The target is the type I-E CRISPR-associated protein Cas6/Cse3/CasE from Actinomycetes.

Target sequence: MFLTRIEVDPMRRKARQLLADPQAMHACVMRACAADESASAEGRVLWRVDQDANRIMLYMVSPWSPHAEELQSQIGWSEGAAVQTADYEPFLKKLHPGQTYAFRLTANPTHVVTEENGAKRRFGHVTEAQQRQWLLDRCEANGFRIRTSDGRGDEPITELVTRDRTIKTFRRKGRPVTITVASFSGALEIMDADLLRSALTNGIGRAKAYGCGLLTLAR

Starting minibinder sequence: MKKVRVFYPTSLPGLLSTFKYVFEIEIDDKIIEVNVYLDPNEDWEKAIIEVHTDDEELKELSEKIAKRAIEIQIKTAERILEFLFQ

Predicted starting complex, target first:
């Protein structure tokens, strides 16, 4: 597994086109992450765009080192750092229960409603509280818990921040697609390292093709 | 307190490249707005923190929460690849 980042130059027309169209970005990411020129990295590639105060970053997680030179040339800074790729396996092997990390995740929180006729329908969670609870409900299955710190009295502070809540609308094969997106950051404690390794490489939740589900750690 | 929510402008128009973070911090069902001004040329620990409440205990707690949240945002933005090259 490999982790790649590209600093995006938003003044470039191609960069703005890809940042505005998750389907177009998906296509470019999948071409970069193919095993070789003739293969596609289907179902095992994660990506995320992080827009922070001073920069825009594209992150990718892939089973093979990507051929990202074309993508860098199209959307990257001409005078900035080149695309950077790291082997993810040494870090993944060091994960153990009890360790703590800062984290970031962009996700597509959804729920399923069973109608009176037995049919099932999927809806995006639209409130911050629903989106936060969606993540909290999935921590154990993904091998971690959100850390708490001292608060007031017996009410601890959950170290979880929700940001960049939005609804993205774009086209896929001529059809409109709408997804609800929220980004989370905070602090986690590892409870099960195997489940967390799976979460880091397979992603959390839906809409992985559209830049959701990539969990990253920092310290 | 149950949640911290962050709104990130990338920069403030007409200012000296100062970045502004807006946090909404819920404590005891109250929402406290906290503005954090970060100069990219200074250490983040020198950020200016404005807490919008009249309650001194909530002000101190909100400052602590906002400093921790900024630390986490910077770590998760800038240190991922460096962390992984060990």
């Amino acid at each position: 597994m490999f982790l790649t980042r590209i600093e995006v130059d938003p003044m470039r027309r191609k960069a703005r086109q890809l940042l505005a169209d998750p389907q177009a970005m998906h296509a470019c990411v999948m071409r970069a992450c193919a095993a070789d020129e003739s293969a596609s990295a289907e179902g095992r590639v994660l990506w995320r765009v992080d827009q922070d105060a001073n920069r825009i970053m594209l992150y990718m997680v892939s089973p093979w080192s990507p051929h990202a030179e074309e993508l860098q040339s199209q959307i990257g800074w001409s005078e900035g750092a080149a695309v950077q790729t790291a082997d993810y396996e040494p870090f993944l092997k060091k994960l153990h229960p009890g360790q703590t990390y800062a984290f970031r995740l962009t996700a597509n929180p959804t729920h399923v409603v069973t109608e009176e006729n037995g049919a099932k329908r999927r809806f995006g969670h639209v409130t911050e509280a629903q989106q936060r609870q969606w993540l909290l409900d999935r921590c154990e299955a993904n091998g971690f818990r959100i850390r708490t710190s001292d608060g007031r009295g017996d009410e601890p502070i959950t170290e979880l921040v929700t940001r960049d809540r939005t609804i993205k609308t774009f086209r896929r094969k001529g059809r409109p697609v709408t997804i609800t997106v929220a980004s989370f950051s905070g602090a986690l404690e590892i409870m099960d390292a195997d489940l967390l390794r799976s979460a880091l490489t397979n992603g959390i939740g839906r809409a992985k093709a559209y830049g959701c589900g990539l969990l990253t750690l920092a310290r | 307190m149950k949640k911290v929510r962050v709104f990130y402008p990338t920069s403030l128009p007409g200012l000296l490249s100062t970045f502004k973070y807006v946090f909404e911090i819920e404590i005891d069902d109250k929402i406290i707005e906290v503005n954090v001004y970060l100069d990219p040329n200074e250490d983040w620990e020198k950020a200016i923190i404005e807490v919008h409440t009249d309650d001194e205990e909530l002000k101190e707690l909100s400052e602590k929460i906002a400093k921790r949240a900024i630390e986490i945002q910077i770590k998760t933005a800038e240190r991922i690849l460096e962390f992984l090259f060990q």

All structures and binding effects described here are computed predictions, and nothing has been measured.

## Candidate 1: positions 5 and 72

The binder changes R5->H and I72->T leave predicted binding about the same. In the first strand, R5 rests against target E128, whereas histidine leans on target R132 and hydrogen bonds to it. In the helix, threonine covers target S185 and G186 as isoleucine does, suggesting that a smaller branched side chain is enough there. The starting design remains the parent sequence.

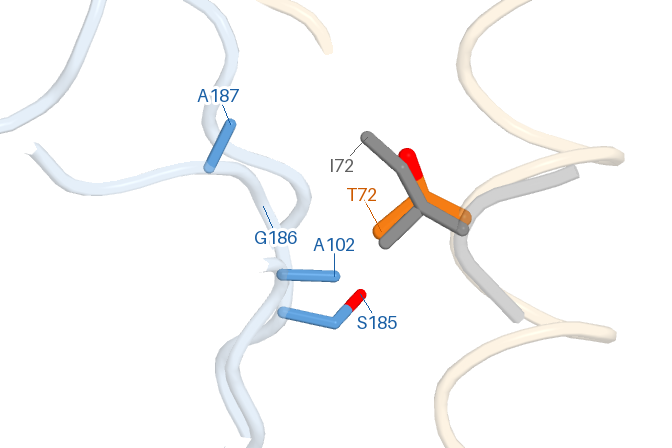
I72->T beside target A102, S185, G186 and A187, with the old side chain gray, the new one orange and target residues blue. The close-ups each come from a single predicted structure, whose polar contacts are dashed; the text counts only contacts that most of the models share.

## Candidate 2: positions 64 and 68

With K64->R and R68->Y, the design is predicted to bind far worse and is dropped. In the parent sequence, K64 grazes target D150, while R68 forms a salt bridge with target E159. Tyrosine cannot supply that positive charge, which is a plausible cause. However, the new complex cannot be placed reliably, so contacts cannot show which change is responsible.

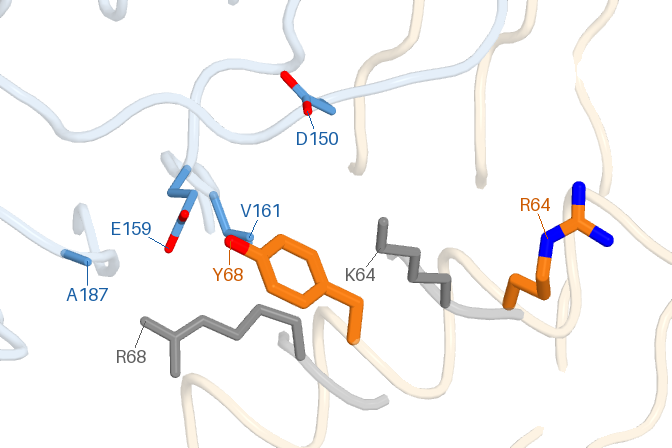
R68->Y and K64->R with target D150, E159, V161 and A187.

## Candidate 3: positions 64 and 83

Pairing K64->R with F83->D gives a predicted gain, and both enter the parent sequence. Arginine hydrogen bonds to the backbone of target D150, which lysine only brushes. In the binder's tail, aspartate gives up phenylalanine's contact with target F91, and elsewhere binder V4 loses touch with target V161. The new hydrogen bond may help, though the two changes cannot be separated. Since R64 is acceptable here, R68->Y becomes the likelier cause of the previous loss.

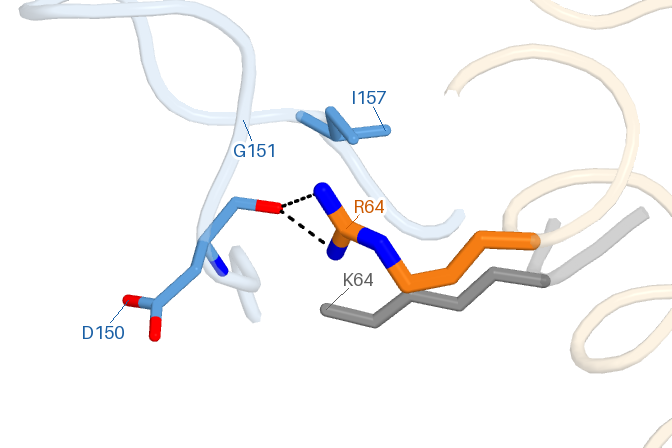
K64->R near target D150, G151 and I157.

## Candidate 4: positions 64 and 75

R64->H with K75->E comes out level in the prediction, so neither is kept. Histidine loses the bond to target D150 and only skims that region. Glutamate stays against target A102 but leaves target R219, which binder R79 now meets. Unless one change offsets the other, neither the D150 bond nor a positive charge at binder position 75 seems essential.

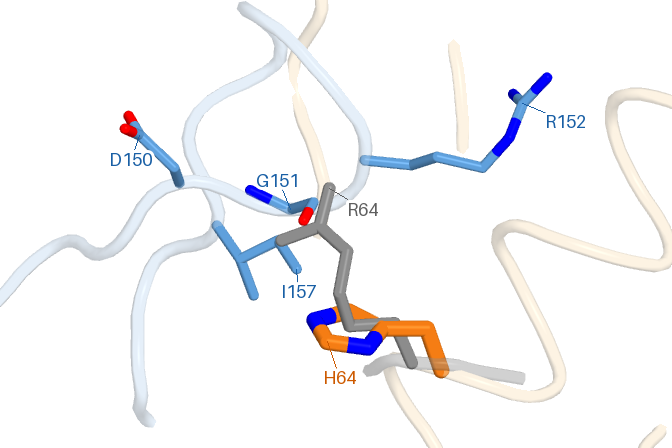
R64->H among target D150, G151, R152 and I157.

## Candidate 5: positions 19 and 81

Predicted binding hardly moves with F19->N and L81->S, and the parent sequence stands. Asparagine lets go of target A53 and N54. Binder L81 lies against the hydrophobic target residues L3, Y88 and F91; serine retains only F91, but its backbone hydrogen bonds to that of target L217. This bond, along with a new contact between binder F85 and target T4, may compensate for the lost nonpolar surface.

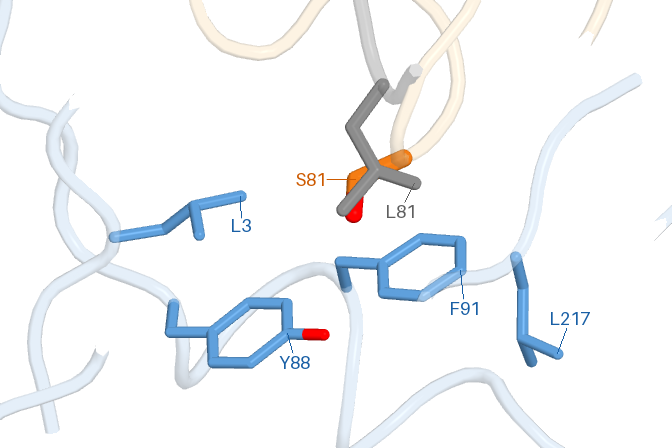
L81->S with target L3, Y88, F91 and L217.

## Candidate 6: positions 65 and 76

The helix changes I65->V and T76->V produce a predicted tie and are set aside. V65 still reaches target I157. V76 occupies threonine's place against target A102, F103 and R104, but has no hydroxyl to bond with R104. Other helix contacts also disappear: binder L61 with target I157, and the hydrogen bonds from binder R64 to target D150 and from the binder's Q73 backbone to target R104. The contacts do not explain why these losses cost so little.

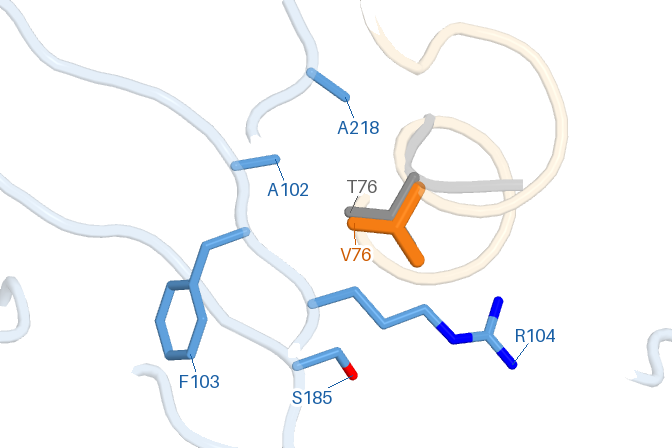
T76->V beside target A102, F103, R104, S185 and A218.

## Candidate 7: positions 2 and 11

The candidate carrying K2->Y and S11->T is predicted to bind better and becomes the parent sequence. Lysine scarcely reaches target E155, whereas tyrosine settles against target G151, E155, P156 and I157 and hydrogen bonds to R152, including its backbone. Nearby, binder V4 gains contact with target V161 and backbone pairing with T162, although binder Q73 loses its bond to target R163.

Position 11 has no lasting target contact with either side chain, so tyrosine is the likelier contributor. A broad ring tipped with a hydroxyl seems well suited to this mix of nonpolar and polar groups.

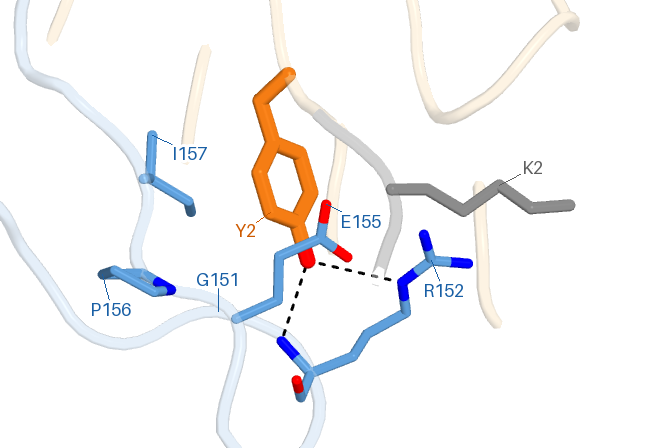
K2->Y with target G151, R152, E155, P156 and I157, the old binder overlaid on the new pose.

## Candidate 8: positions 5 and 82

R5->Q together with E82->W brings a predicted loss, and both are discarded. Glutamine still touches target E128 but cannot keep arginine's salt bridge to it. In the tail, binder E82 pairs with the target's own R5, while tryptophan finds no stable partner. Each change removes a charge pair, so either could account for the result.

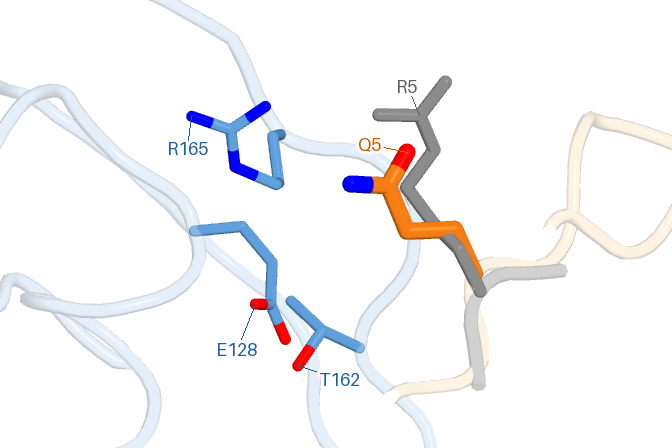
Binder R5->Q near target E128, T162 and R165.

## Candidate 9: positions 8 and 76

With Y8->L and T76->V, predicted binding is stronger, and both are carried forward. Leucine keeps tyrosine's contact with target Q51 and releases target R163. Valine again sits against target A102, F103 and R104 without threonine's hydrogen bond, and binder K75 gains contact with A102.

A fully nonpolar side chain may suit that site, since burying a hydroxyl has a cost that a hydrogen bond does not always repay. Yet T76->V gives only a tie alongside I65->V, so either that partner masks a benefit or L8 contributes here.

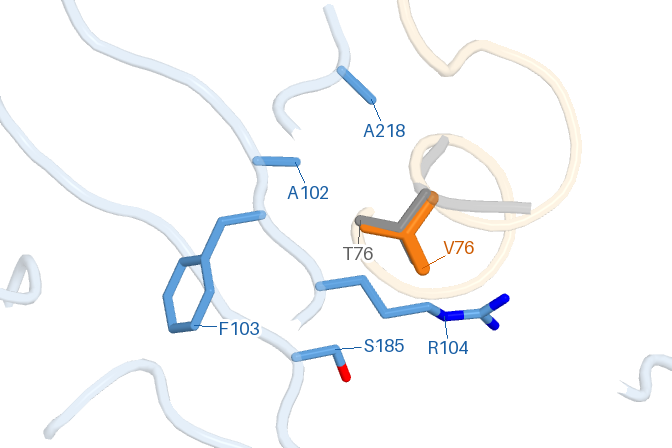
T76->V against target A102, F103, R104, S185 and A218.

## Candidate 10: positions 80 and 81

I80->F plus L81->K comes out behind in the prediction and is not adopted. Binder I80 normally rests on target Y59 and T216, and L81 on target L3, Y88 and F91. Neither replacement holds a steady contact. The ring may fit poorly in isoleucine's space, and lysine's charge is probably unwelcome on a hydrophobic patch. Serine is tolerated at 81 in candidate 5, so simply losing leucine is an unlikely explanation.

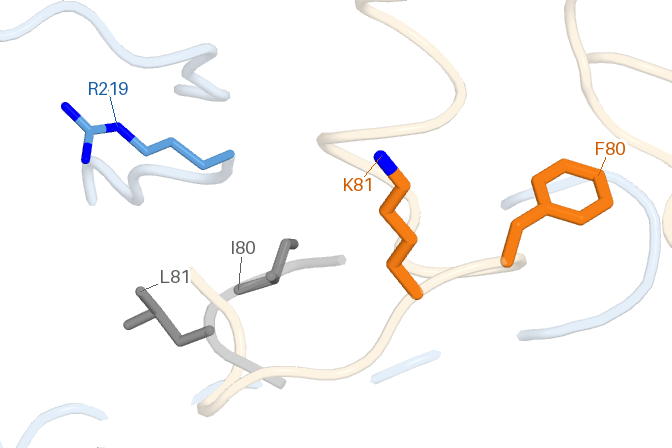
I80->F and L81->K with target R219, the old binder superimposed on the new pose.

## Candidate 11: positions 8 and 61

Combining L8->I with L61->F causes a large predicted loss, leaving the parent sequence in place. Position 8 shifts from target Q51 to A53 and R163, and neighboring binder P9 comes away from target D52 and A53. Phenylalanine keeps leucine's contact with target R152 and spreads onto G151 and I157, while binder Y2 loses G151.

The larger ring may compete with Y2, or isoleucine's branching near the backbone may disturb the loop. The contacts alone do not explain the size of the loss.

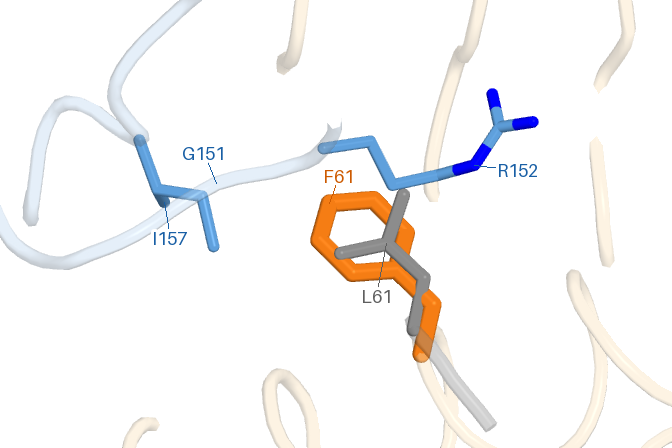
L61->F beside target G151, R152 and I157.

## Candidate 12: positions 7 and 52

After F7->E and H52->E, predicted binding is weaker, and neither is retained. Binder F7 makes only glancing contact with target R163, and H52 and both glutamates have no persistent target partner. Direct contacts offer little explanation; an effect on the binder's fold or overall charge is possible.

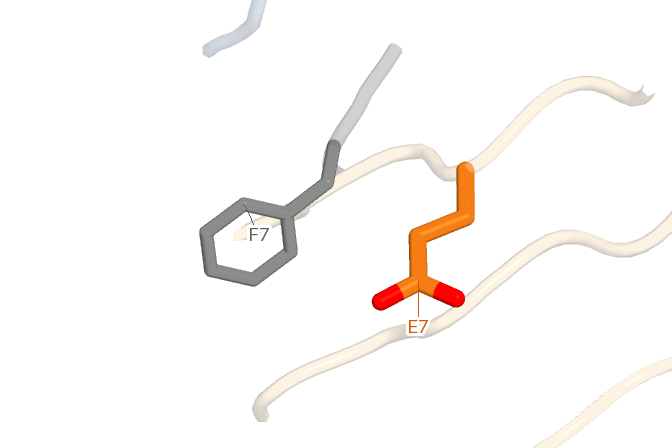
F7->E with the old binder laid over the new pose and no target residue close enough to draw.

## Candidate 13: positions 9 and 76

A candidate with P9->Y and V76->T scores below the parent sequence in the prediction and is dropped. Proline sits against target D52 and A53, which tyrosine fails to hold. Threonine restores its hydrogen bond to target R104, while binder Y2 loses its contact with target G151 and its bond to the R152 backbone. The result fits a preference for valine at 76, but losing proline's contacts and rigidity could explain it equally well.

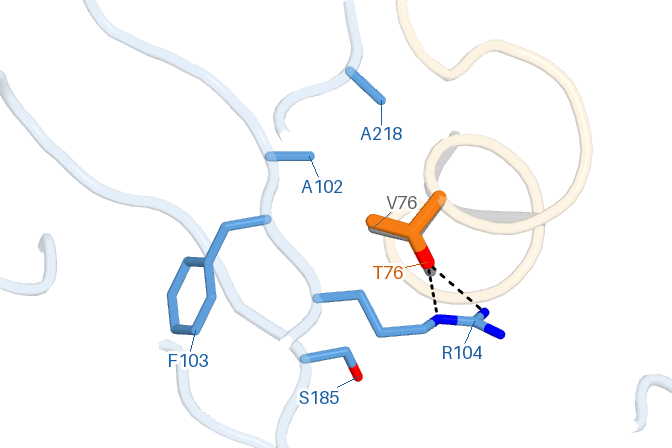
V76->T with target A102, F103, R104, S185 and A218.

## Candidate 14: positions 7 and 85

F7->Q and F85->I make no clear difference to predicted binding and are not kept. Glutamine, like phenylalanine, just grazes target R163. Binder F85 spans target L3, R5, Q84, T85 and A86, whereas isoleucine only brushes A86. Its neighbors appear to fill in: binder L84 picks up target L3 and A86, and binder L81 moves from target Y88 and F91 to target R5. The tail seems to have more than one workable arrangement.

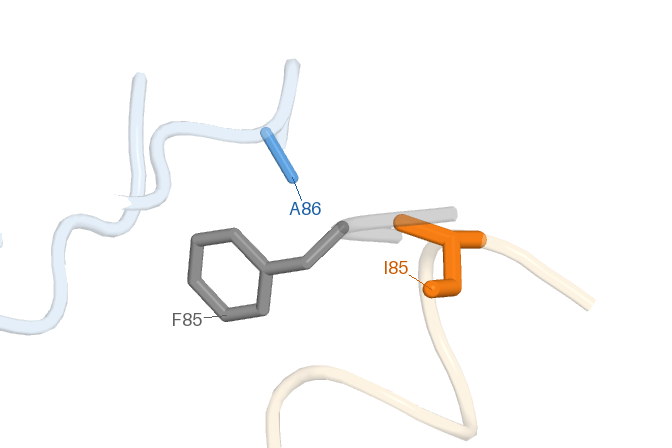
F85->I near target A86, the old binder overlaid on the new pose.

## Candidate 15: positions 3 and 19

With K3->R and F19->Y, the design is predicted to bind about as well as the parent sequence, which stays unchanged. Arginine turns lysine's faint contacts into a salt bridge with target E128 and packing against R132. Binder R5 loses its own bridge to E128, however, so one arginine apparently just replaces the other. Tyrosine keeps the contact with target A53 and adds N54, without evident benefit.

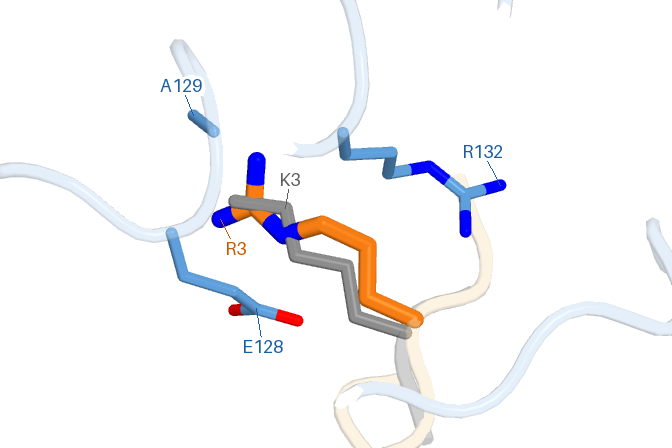
K3->R beside target E128, A129 and R132.

## Candidate 16: positions 77 and 82

The pair A77->L and E82->F is predicted to bind worse and is set aside. Leucine reproduces alanine's contact with target D52 and its backbone hydrogen bond to target R55. Phenylalanine forfeits the salt bridge to target R5 and gains no steady contact. Both candidates that put an aromatic residue at 82 thus fall behind, which points to that bridge, although neither isolates it.

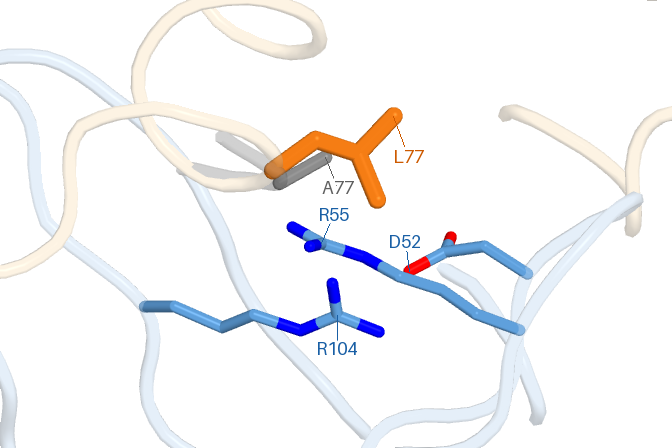
A77->L with target D52, R55 and R104.

## Candidate 17: positions 72 and 73

I72->N with Q73->F comes out far behind in the prediction and is discarded. Asparagine hydrogen bonds to target E159 and stays on G186 but leaves S185. Phenylalanine trades glutamine's hydrogen bond with target S185 for contact with R163. Farther away, binder R5 loses its bridge to target E128, and binder L8 leaves target Q51.

Both changes disengage S185, which may unsettle the helix. That would fit the tolerance for threonine at 72, which preserves this contact.

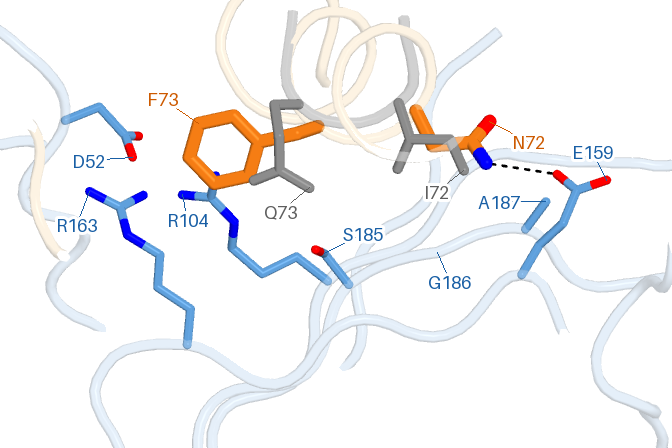
I72->N and Q73->F among target D52, R104, E159, R163, S185, G186 and A187.

## The resulting design

The best design overall is candidate 9, which carries K2->Y, Y8->L, S11->T, K64->R, T76->V and F83->D. It is predicted to bind far better than the starting design, and its interface is modelled with confidence.

Final sequence: MYKVRVFLPTTLPGLLSTFKYVFEIEIDDKIIEVNVYLDPNEDWEKAIIEVHTDDEELKELSERIAKRAIEIQIKVAERILEDLFQ

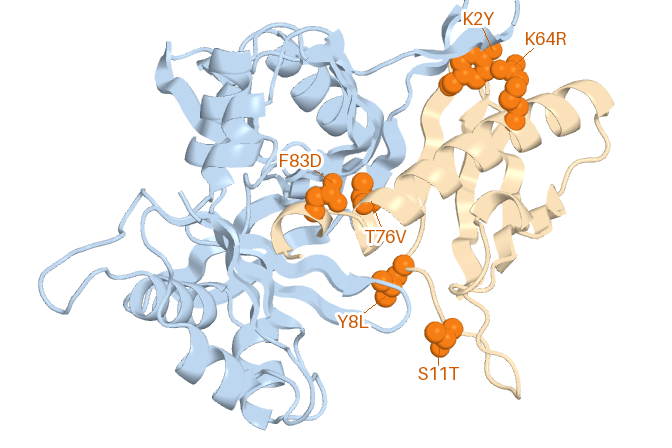
The whole final complex, with the target pale blue, the binder pale orange and side chains that differ from the start as orange spheres.

## What this target wants from a binder

The predictions favor a binder that engages through a strand, a helix and a tail. Because the changes come in pairs, preferences at single positions are inferences.

In the strand, binder V4 and V6 pair their backbones with target T162 and cover V161. Tyrosine is favored at binder position 2, against the target stretch from G151 to I157. An arginine at 3 or 5 can pair with target E128, with no apparent gain from having both. Leucine at 8 and proline at 9 suit target Q51 to A53.

Along the helix, the favored pattern is leucine at 61, arginine at 64 near target D150, and a positive charge at 68 facing target E159. Isoleucine or threonine at 72 and a hydrogen-bonding glutamine at 73 meet target S185, while a compact valine at 76 fits target A102 to R104.

In the tail, the predictions favor hydrophobic side chains at 80, 81, 84 and 85 over target L3, Y59, Y88 and F91, with some latitude at 81 and 85. Glutamate at 82 complements target R5, and position 83 need not be hydrophobic.

The predictions argue against exchanging the charges at binder positions 68 and 82 for aromatic rings. New rings at 9, 61, 73 and 80 also accompany predicted losses, as do isoleucine at 8, asparagine at 72, lysine at 81 and the paired glutamates at 7 and 52.